# A nanobody meets dihydrofolate reductase

The target is dihydrofolate reductase from Verrucomicrobiota.

Target sequence: MKKPINLAVACSENRVIARDGMTPWRIPEDLEHFHRLTAGQSVILGRLCYEIWPRVSLDGRTPIVITQNRALAKPGVHIAADVAEALAIAHSLPGEIMVCGGQRIYEELIDAADRIYLTIVHVEIPGDRFFPEWRHLSWRESERRTSQDAHYRYTFSTLDRVRT

Starting nanobody: EVQLLESGGGEVQPGGSLRLSCAASGFTFSDSILSWYRQAPGKQREWVSTISWLGRAFYAESVKGRFTISRDNAKNTLYLQMSSLRAEDTAVYYCAKAKYGGFFFEDEDFDYWGQGTLVTVKP

Predicted structure:
């Protein structure tokens, strides 16, 4: 049985996801949304994302970290050398496949993605890491919710891949 | 109870070096993201450096190549080795513990702060 590949991402209007290794905004509602989406799931992430998510293994998440450093393996944390190995591991585990970044992993999986849980933060800002362009592919928006806090306006969208 | 206690500040000549320490207690140190901030007189507090729980270091552009952040998980201690110090490095230096894991370096992302240690670089 083939599991859908889901991407979970927050990016700016100009597709920025990071600056200097960190998210350039703080939006607690989006962080909570991200934690809810990933709870109980297999989570594919790069080494840098793992470095700054020490609690990734809580809430029933099973991390699959893409890195050449096999010494990071421990109970409840899987190591994969590349995306193909990460997907093979994820297919063998319970839960859905949630891809949580960074840029290179999103780039490798955008064409294969079945769903994007997308947060657009309604600003244009400088950054050094980006979510790939997705709008040239066919998507159906199955959910949409706009929100804001004192600093930002943002929209949560669920995009389902349309294949012909 | 979370406690963070900075030490190692003092006066130094331009081009000199200092090593700051932050002794931590009241939380699982090895699972934490920790940062150094500084505040010069009359200025807003600014980020200096962050270290991940796996030891990856991040630096503000103004200190890259001159400062080194490190952690000793066996001693629950965060360090900042400062070298090639300049007058503009004069500030009170604070250590801070992140509220959350993840992708933040803003003041509001840190729930515990030390009292600070003063570094003065002579003119």
């Amino acid at each position: 049985m083939k599991k859908p590949i889901n991407l979970a991402v927050a990016c700016s209007e100009n597709r920025v996801i990071a600056r200097d290794g960190m998210t350039p905004w703080r939006i607690p509602e989006d962080l909570e949304h991200f934690h809810r989406l990933t709870a109980g799931q297999s989570v594919i992430l790069g080494r840098l994302c793992y470095e700054i998510w020490p609690r990734v293994s809580l809430d029933g998440r099973t991390p699959i970290v893409i890195t050449q450093n096999r010494a990071l393996a421990k109970p409840g944390v899987h190591i994969a050398a590349d995306v193909a190995e990460a997907l093979a591991i994820a297919h063998s585990l319970p839960g859905e496949i949630m891809v949580c970044g960074g840029q290179r992993i999103y780039e490798e999986l955008i064409d294969a993605a079945d769903r994007i849980y997308l947060t657009i933060v309604h600003v244009e800002i400088p950054g050094d890491r980006f979510f790939p362009e997705w709008r040239h592919l066919s998507w159906r928006e199955s959910e949409r919710r706009t929100s804001q806090d004192a600093h930002y306006r943002y929209t949560f969208s669920t995009l389902d891949r349309v294949r012909t | 109870e979370v406690q963070l206690l900075e030490s190692g500040g003092g006066e130094v000549q331009p081009g000199g070096s200092l090593r700051l320490s932050c002794a931590a207690s009241g939380f699982t140190f090895s699972d934490s993201i920790l940062s150094w901030y500084r505040q010069a007189p009359g200025k807003q507090r600014e980020w200096v450096s962050t270290i991940s729980w796996l030891g990856r270091a991040f630096y503000a552009e103004s200190v890259k190549g001159r400062f080194t952040i490190s952690r000793d998980n066996a001693k629950n201690t965060l360090y900042l080795q400062m070298s090639s110090l300049r007058a503009e490095d004069t500030a009170v230096y604070y250590c801070a513990k992140a509220k959350y894991g993840g992708f933040f370096f803003e003041d509001e992302d840190f729930d515990y702060w030390g009292q600070g240690t003063l570094v003065t670089v002579k003119p």

Nothing here is measured at the bench; every structure and binding effect is a computational prediction.

## The aromatic residues of CDR2 and CDR3

Q: Is the W53K+F58V+F105W mutant predicted to bind worse than the starting nanobody, our initial reference?

A: Yes, it is worse. In the reference, binder W53 hydrogen-bonds to the backbone of target Y50 and E51, binder F58 rests on target G21 and L48, and binder F105 meets target M22. The mutant cannot be placed reliably, and no single change can be blamed.

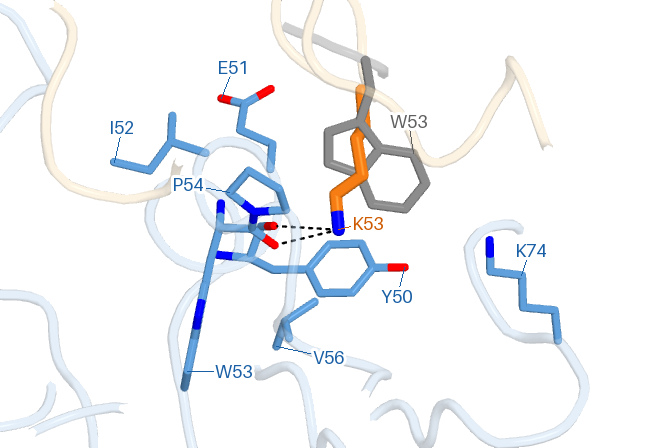
Binder W53K near target Y50, E51 and P54, with the old side chain gray, the new one orange and target residues blue. In every panel, a dashed line is a polar contact in that particular model; only those that persist from model to model count as bonds in the text.

Q: Would Y100G be considered an affinity-maturing change?

A: No, it erodes predicted affinity. Binder Y100 lies against target L31, and with glycine no dependable binding mode emerges. Removing the side chain may both cost that contact and loosen CDR3.

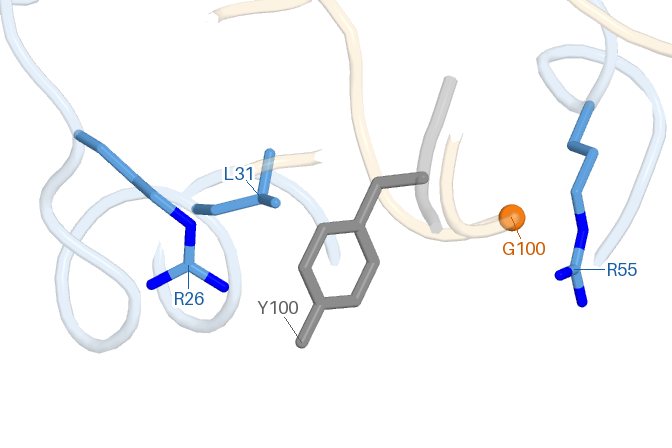
Y100G, laid onto the reference pose, near target R26, L31 and R55.

Q: Does R56A+F104L improve predicted binding?

A: No, it makes binding worse. Binder R56 leans on target L48 and E51, and binder F104 on target R26 and L31. Smaller side chains plausibly cover less of these surfaces, but the mutant's placement is too uncertain to tell.

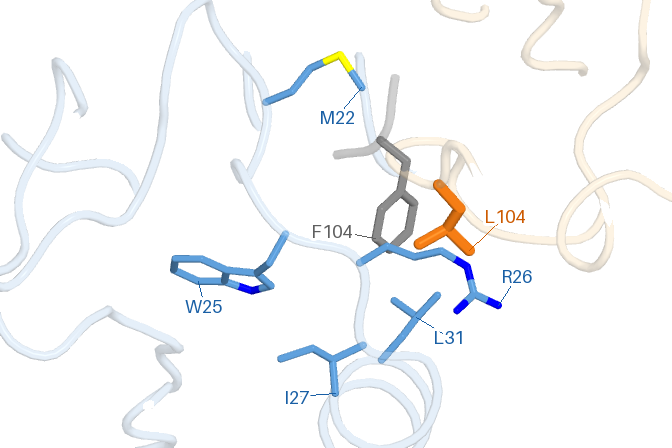
F104L near target W25, R26, I27 and L31.

Q: What happens to predicted binding in the F105L mutant?

A: It likely stays put, and the reference stands. Leucine gives up the ring's contact with target M22, and as the nanobody shifts, its F103 leaves target T23 and its E108 leaves target R26. These contacts seem dispensable in this setting.

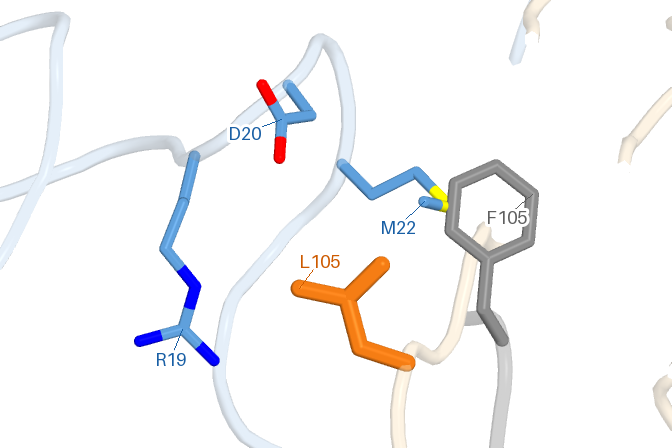
F105L beside target R19, D20 and M22.

## The base and body of CDR3

Q: Is the K97Q+A98L mutant a weaker or stronger partner for the target?

A: Stronger, the prediction suggests, and it becomes the reference. Neither position holds a lasting target contact before or after, so the effect is probably indirect, through the shape of CDR3. The nanobody resettles: its Y100 gains target R26, its F104 reaches target F34, and its F105 trades target M22 for target W53. Binder K99 is no longer near the like charge of target R26, though binder E108 also loses touch with that arginine.

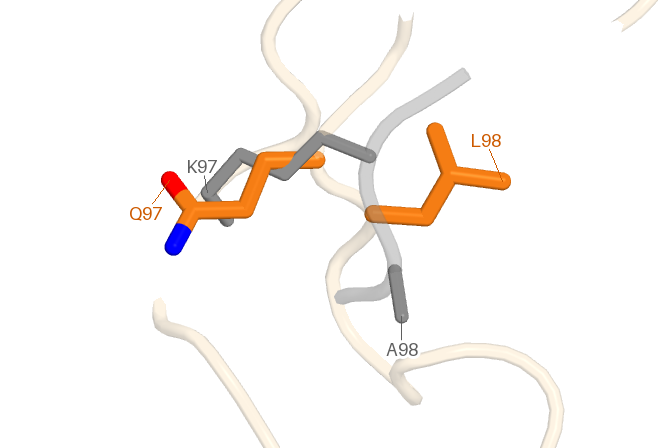
K97Q+A98L, with no target residue close enough to draw.

Q: Is the Y100E+F104Y mutant predicted to bind worse than the reference?

A: No, it is equivalent, and is not kept. Binder position 100 exchanges target R26 and L31 for a salt bridge with target R55. The ring at binder position 104 moves from target D30 and F34 to W25 and R26. In the shifted complex, binder D109 pairs with target R26, but binder K99 again approaches that positive charge, so gains and losses may cancel.

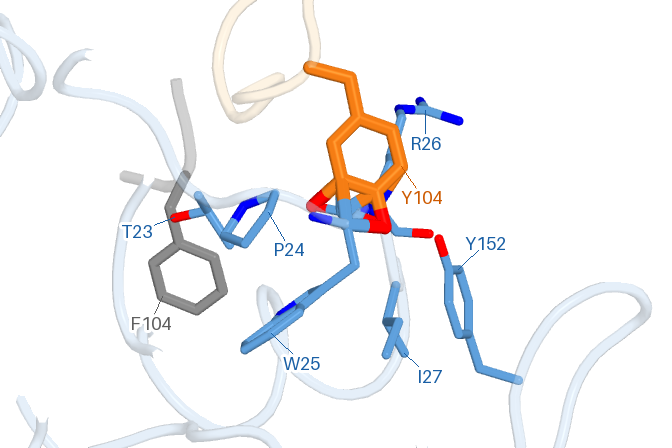
F104Y near target T23, W25 and R26, with the old binder laid onto the new pose.

Q: Would Y100R count as an affinity-maturing change?

A: No, computed affinity erodes. The tyrosine's contacts with target R26 and L31 disappear, including its backbone hydrogen bond to R26. The new arginine only grazes target R55, whose positive charge presumably makes it a poor neighbor.

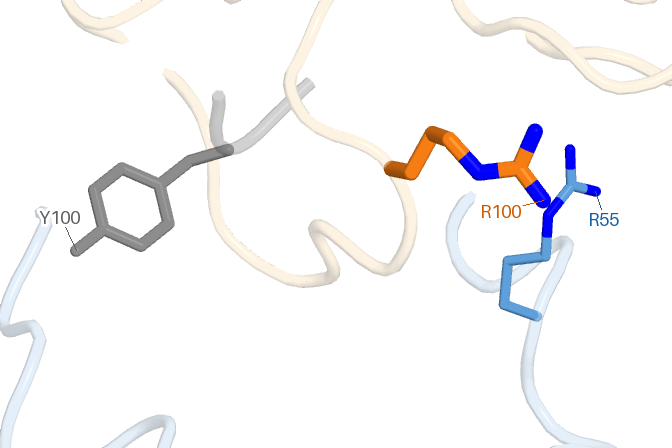
Y100R beside target R55, with the old binder laid onto the new pose.

Q: Does F104Y+E106Q improve modelled binding?

A: No, it is roughly neutral, and the reference stays. Binder Y104 touches target L31, where phenylalanine meets target T23, D30 and F34. Binder Q106 drops the glutamate's faint contact with target L31 and I52. These contacts do not explain why the losses cost so little.

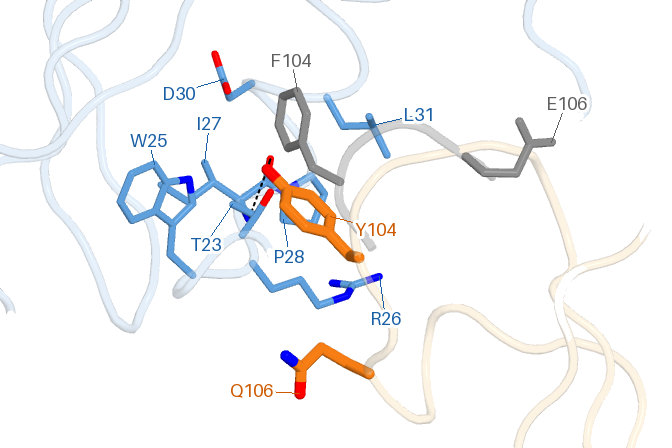
F104Y+E106Q near target T23, R26, D30 and L31.

## CDR2 at target E51

Q: What happens to predicted binding with S52D+R56Y?

A: It likely goes down sharply. Binder S52 hydrogen-bonds to target E51, while binder R56 lies along target L48 and E51. The mutant has no trustworthy placement, but adding a negative charge beside that glutamate while removing a positive one could well cause repulsion.

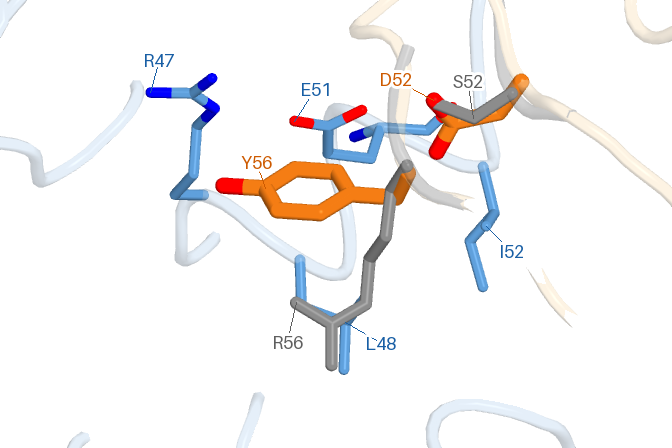
S52D+R56Y, laid onto the reference pose, near target L48 and E51.

## CDR3 between target R26 and R55

Q: Is the Y100E+F104Y+D107E mutant a weaker or stronger partner?

A: Stronger, by prediction, and all three changes enter the reference. Binder E100 moves from the tyrosine's site at target R26 and L31 to target R55. Binder Y104 leaves target D30 and F34, nestles among target T23, W25, R26, I27 and L31, and hydrogen-bonds to the I27 backbone.

Because Y100E+F104Y alone is neutral, D107E appears to tip the balance in this combination. Yet binder D107 merely brushes target L31, H35 and R55, and E107 makes no persistent contact. Perhaps it helps the loop settle.

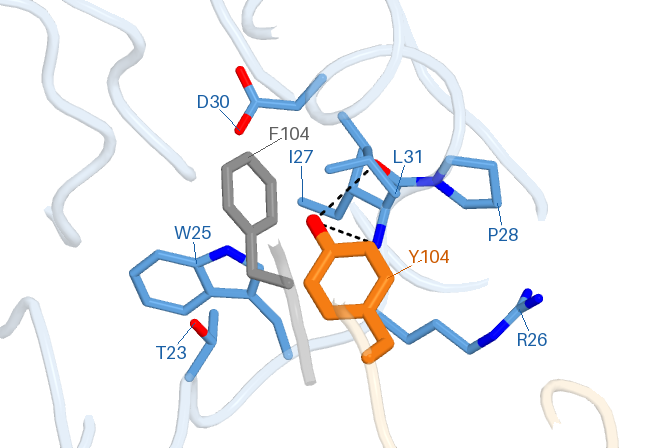
F104Y among target T23, W25, R26, I27 and L31.

Q: Is the E100L+Y104F mutant expected to bind worse than this reference?

A: Yes, far worse. Binder L100 still touches target R55 but offers no opposite charge. Binder F104 keeps most of the tyrosine's neighbors, losing target T23 and the hydrogen bond to target I27. With so much packing preserved, the polar groups seem to matter, though we cannot separate their shares.

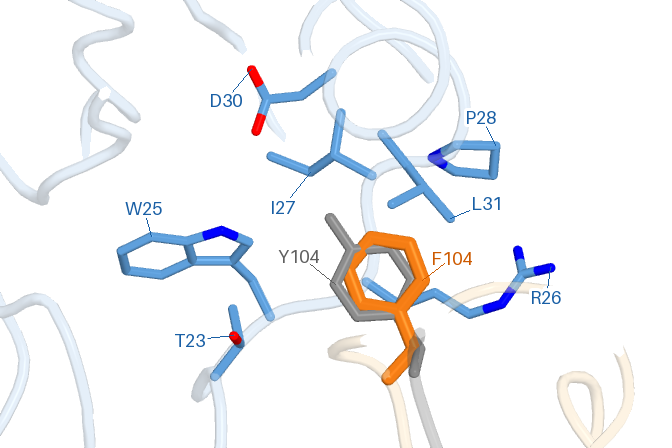
Y104F near target T23, W25, R26 and I27.

Q: Would E100T+D109E be expected to mature affinity?

A: No, it erodes affinity. Binder T100 loses target R55, and binder E109 fails to keep the aspartate's salt bridge with target R26, suggesting that reach matters as well as charge. The unchanged binder Y104 also loses its hydrogen bond to target I27.

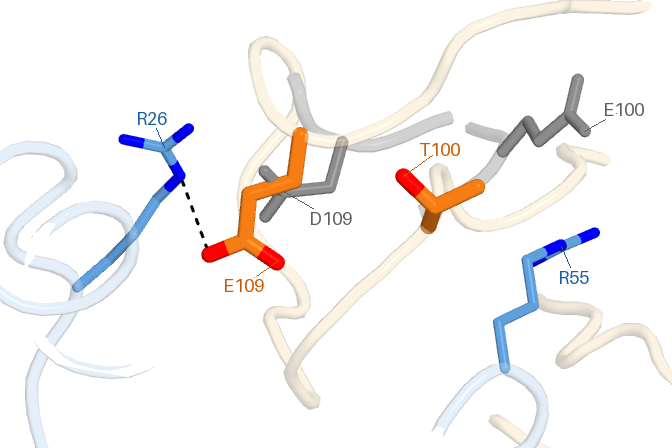
E100T+D109E with target R26 and R55.

## Across CDR2 and CDR3

Q: Does G55Y+Y104N+F105L improve predicted binding?

A: No, it makes binding worse. Binder position 55 only skims target E51 either way. Binder N104 retains just target R26 from the tyrosine's broad footprint, and binder L105 loses target M22 and I52. Lost aromatic surface is a plausible cause, although F105L alone is neutral in the starting nanobody.

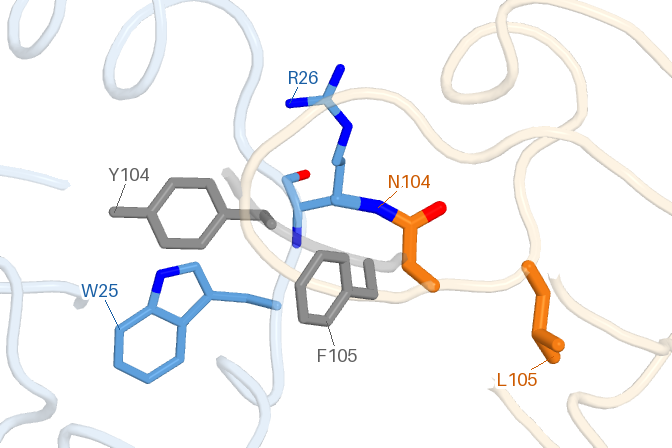
Y104N+F105L near target W25 and R26, with the old binder laid onto the new pose.

Q: What happens to computed binding in the R56W+F105I mutant?

A: It likely falls a long way. In the reference, binder R56 sits against target L48, and binder F105 against target M22 and I52. A bulky indole or a branched isoleucine may fit poorly, but without a reliable complex the cause stays open.

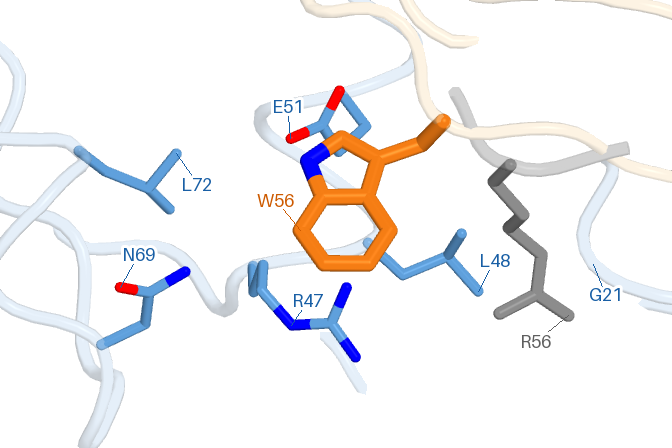
R56W near target R47, L48 and E51.

Q: Is the S52K+W53V mutant a weaker or stronger partner?

A: Far weaker, according to the prediction. Binder S52 hydrogen-bonds to target E51, and binder W53 bonds to the backbone of target Y50 and E51 while covering target P54. No convincing arrangement emerges for the mutant. Valine's side chain cannot donate a hydrogen bond, and lysine may be too long for the serine's place despite its attractive charge.

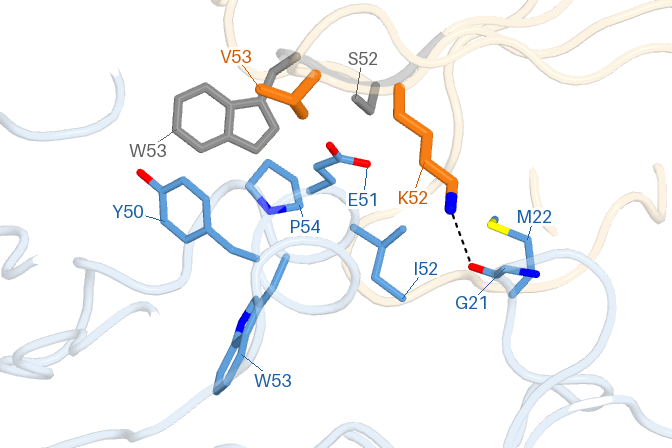
Binder S52K+W53V near target Y50, E51, I52 and P54.

## Target R26 and the loop flanks

Q: Is the E106Q mutant predicted to bind worse than the reference?

A: No, it is better, and is carried forward. Both glutamate and glutamine lie against target R26, so the contacts do not explain the gain. Removing a charge may ease repulsion within the acidic CDR3. The same change is neutral alongside F104Y in an earlier reference, so any benefit probably depends on context.

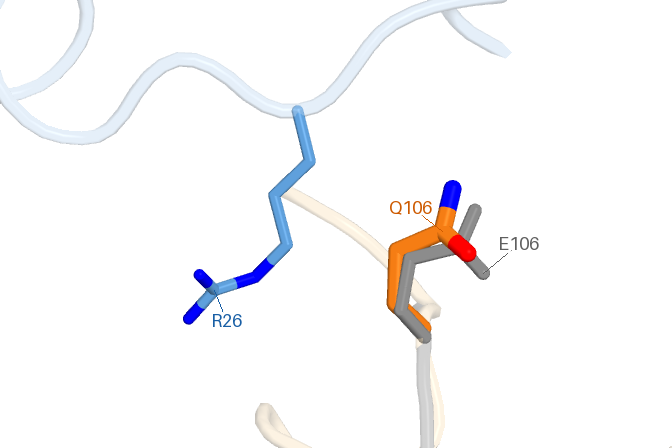
E106Q beside target R26.

Q: Would A57P+Q97K be considered affinity-maturing?

A: Yes, it matures predicted affinity and becomes the reference, restoring the original K97. Neither position steadily touches the target before or after. Elsewhere, binder R56 regains target E51, while binder D31 loses a salt bridge with target K74. Proline might stiffen CDR2, but neither change is tested alone.

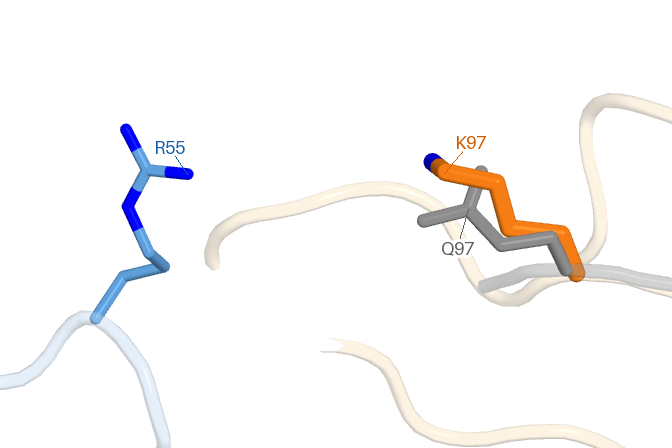
Q97K with target R55.

Q: Does Y104F+Q106E+D109P improve modelled binding?

A: No, it makes binding far worse. Binder F104 abandons the tyrosine's site, including the hydrogen bond to target I27, for target I52. Binder position 106 moves from target R26 to L31, and binder P109 loses the salt bridge with target R26. Together, the changes seem to undo the grip around that arginine.

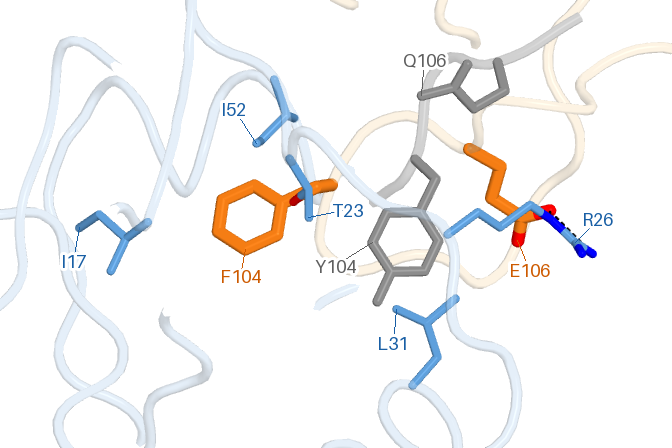
Y104F+Q106E near target R26, L31 and I52, with the old binder laid onto the new pose.

## The whole interface

The best design carries A57P+A98L+Y100E+F104Y+E106Q+D107E. It is predicted to bind far better than the starting nanobody, with a confidently modelled interface.

Final nanobody: EVQLLESGGGEVQPGGSLRLSCAASGFTFSDSILSWYRQAPGKQREWVSTISWLGRPFYAESVKGRFTISRDNAKNTLYLQMSSLRAEDTAVYYCAKLKEGGFYFQEEDFDYWGQGTLVTVKP

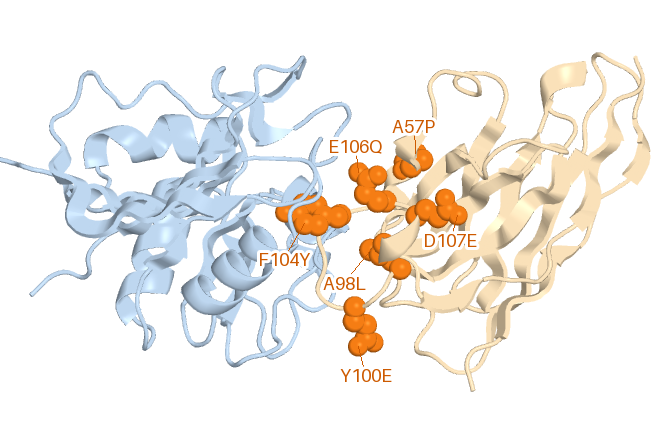
The final complex, with the target pale blue, the binder pale orange and side chains that differ from the start as orange spheres.

In CDR2, the predictions favor keeping a small hydrogen-bonding serine at 52 against target E51, tryptophan at 53 against the target backbone, and binder R56 and F58 over target L48. These residues are only ever replaced in combinations, so their individual importance is inferred.

In CDR3, they favor tyrosine at 104, whose ring and hydroxyl suit the target stretch from T23 to L31, between acidic partners for the target's arginines: binder E100 for R55 and binder D109 for R26. Binder F103 and F105 cover hydrophobic surface around target I52. Binder L98, Q106 and E107 accompany this arrangement, probably by supporting the loop.

The predictions disfavor glycine or arginine at binder position 100, along with combinations that disturb the CDR2 contacts, strip the hydroxyl or ring from Y104, or replace E100 or D109.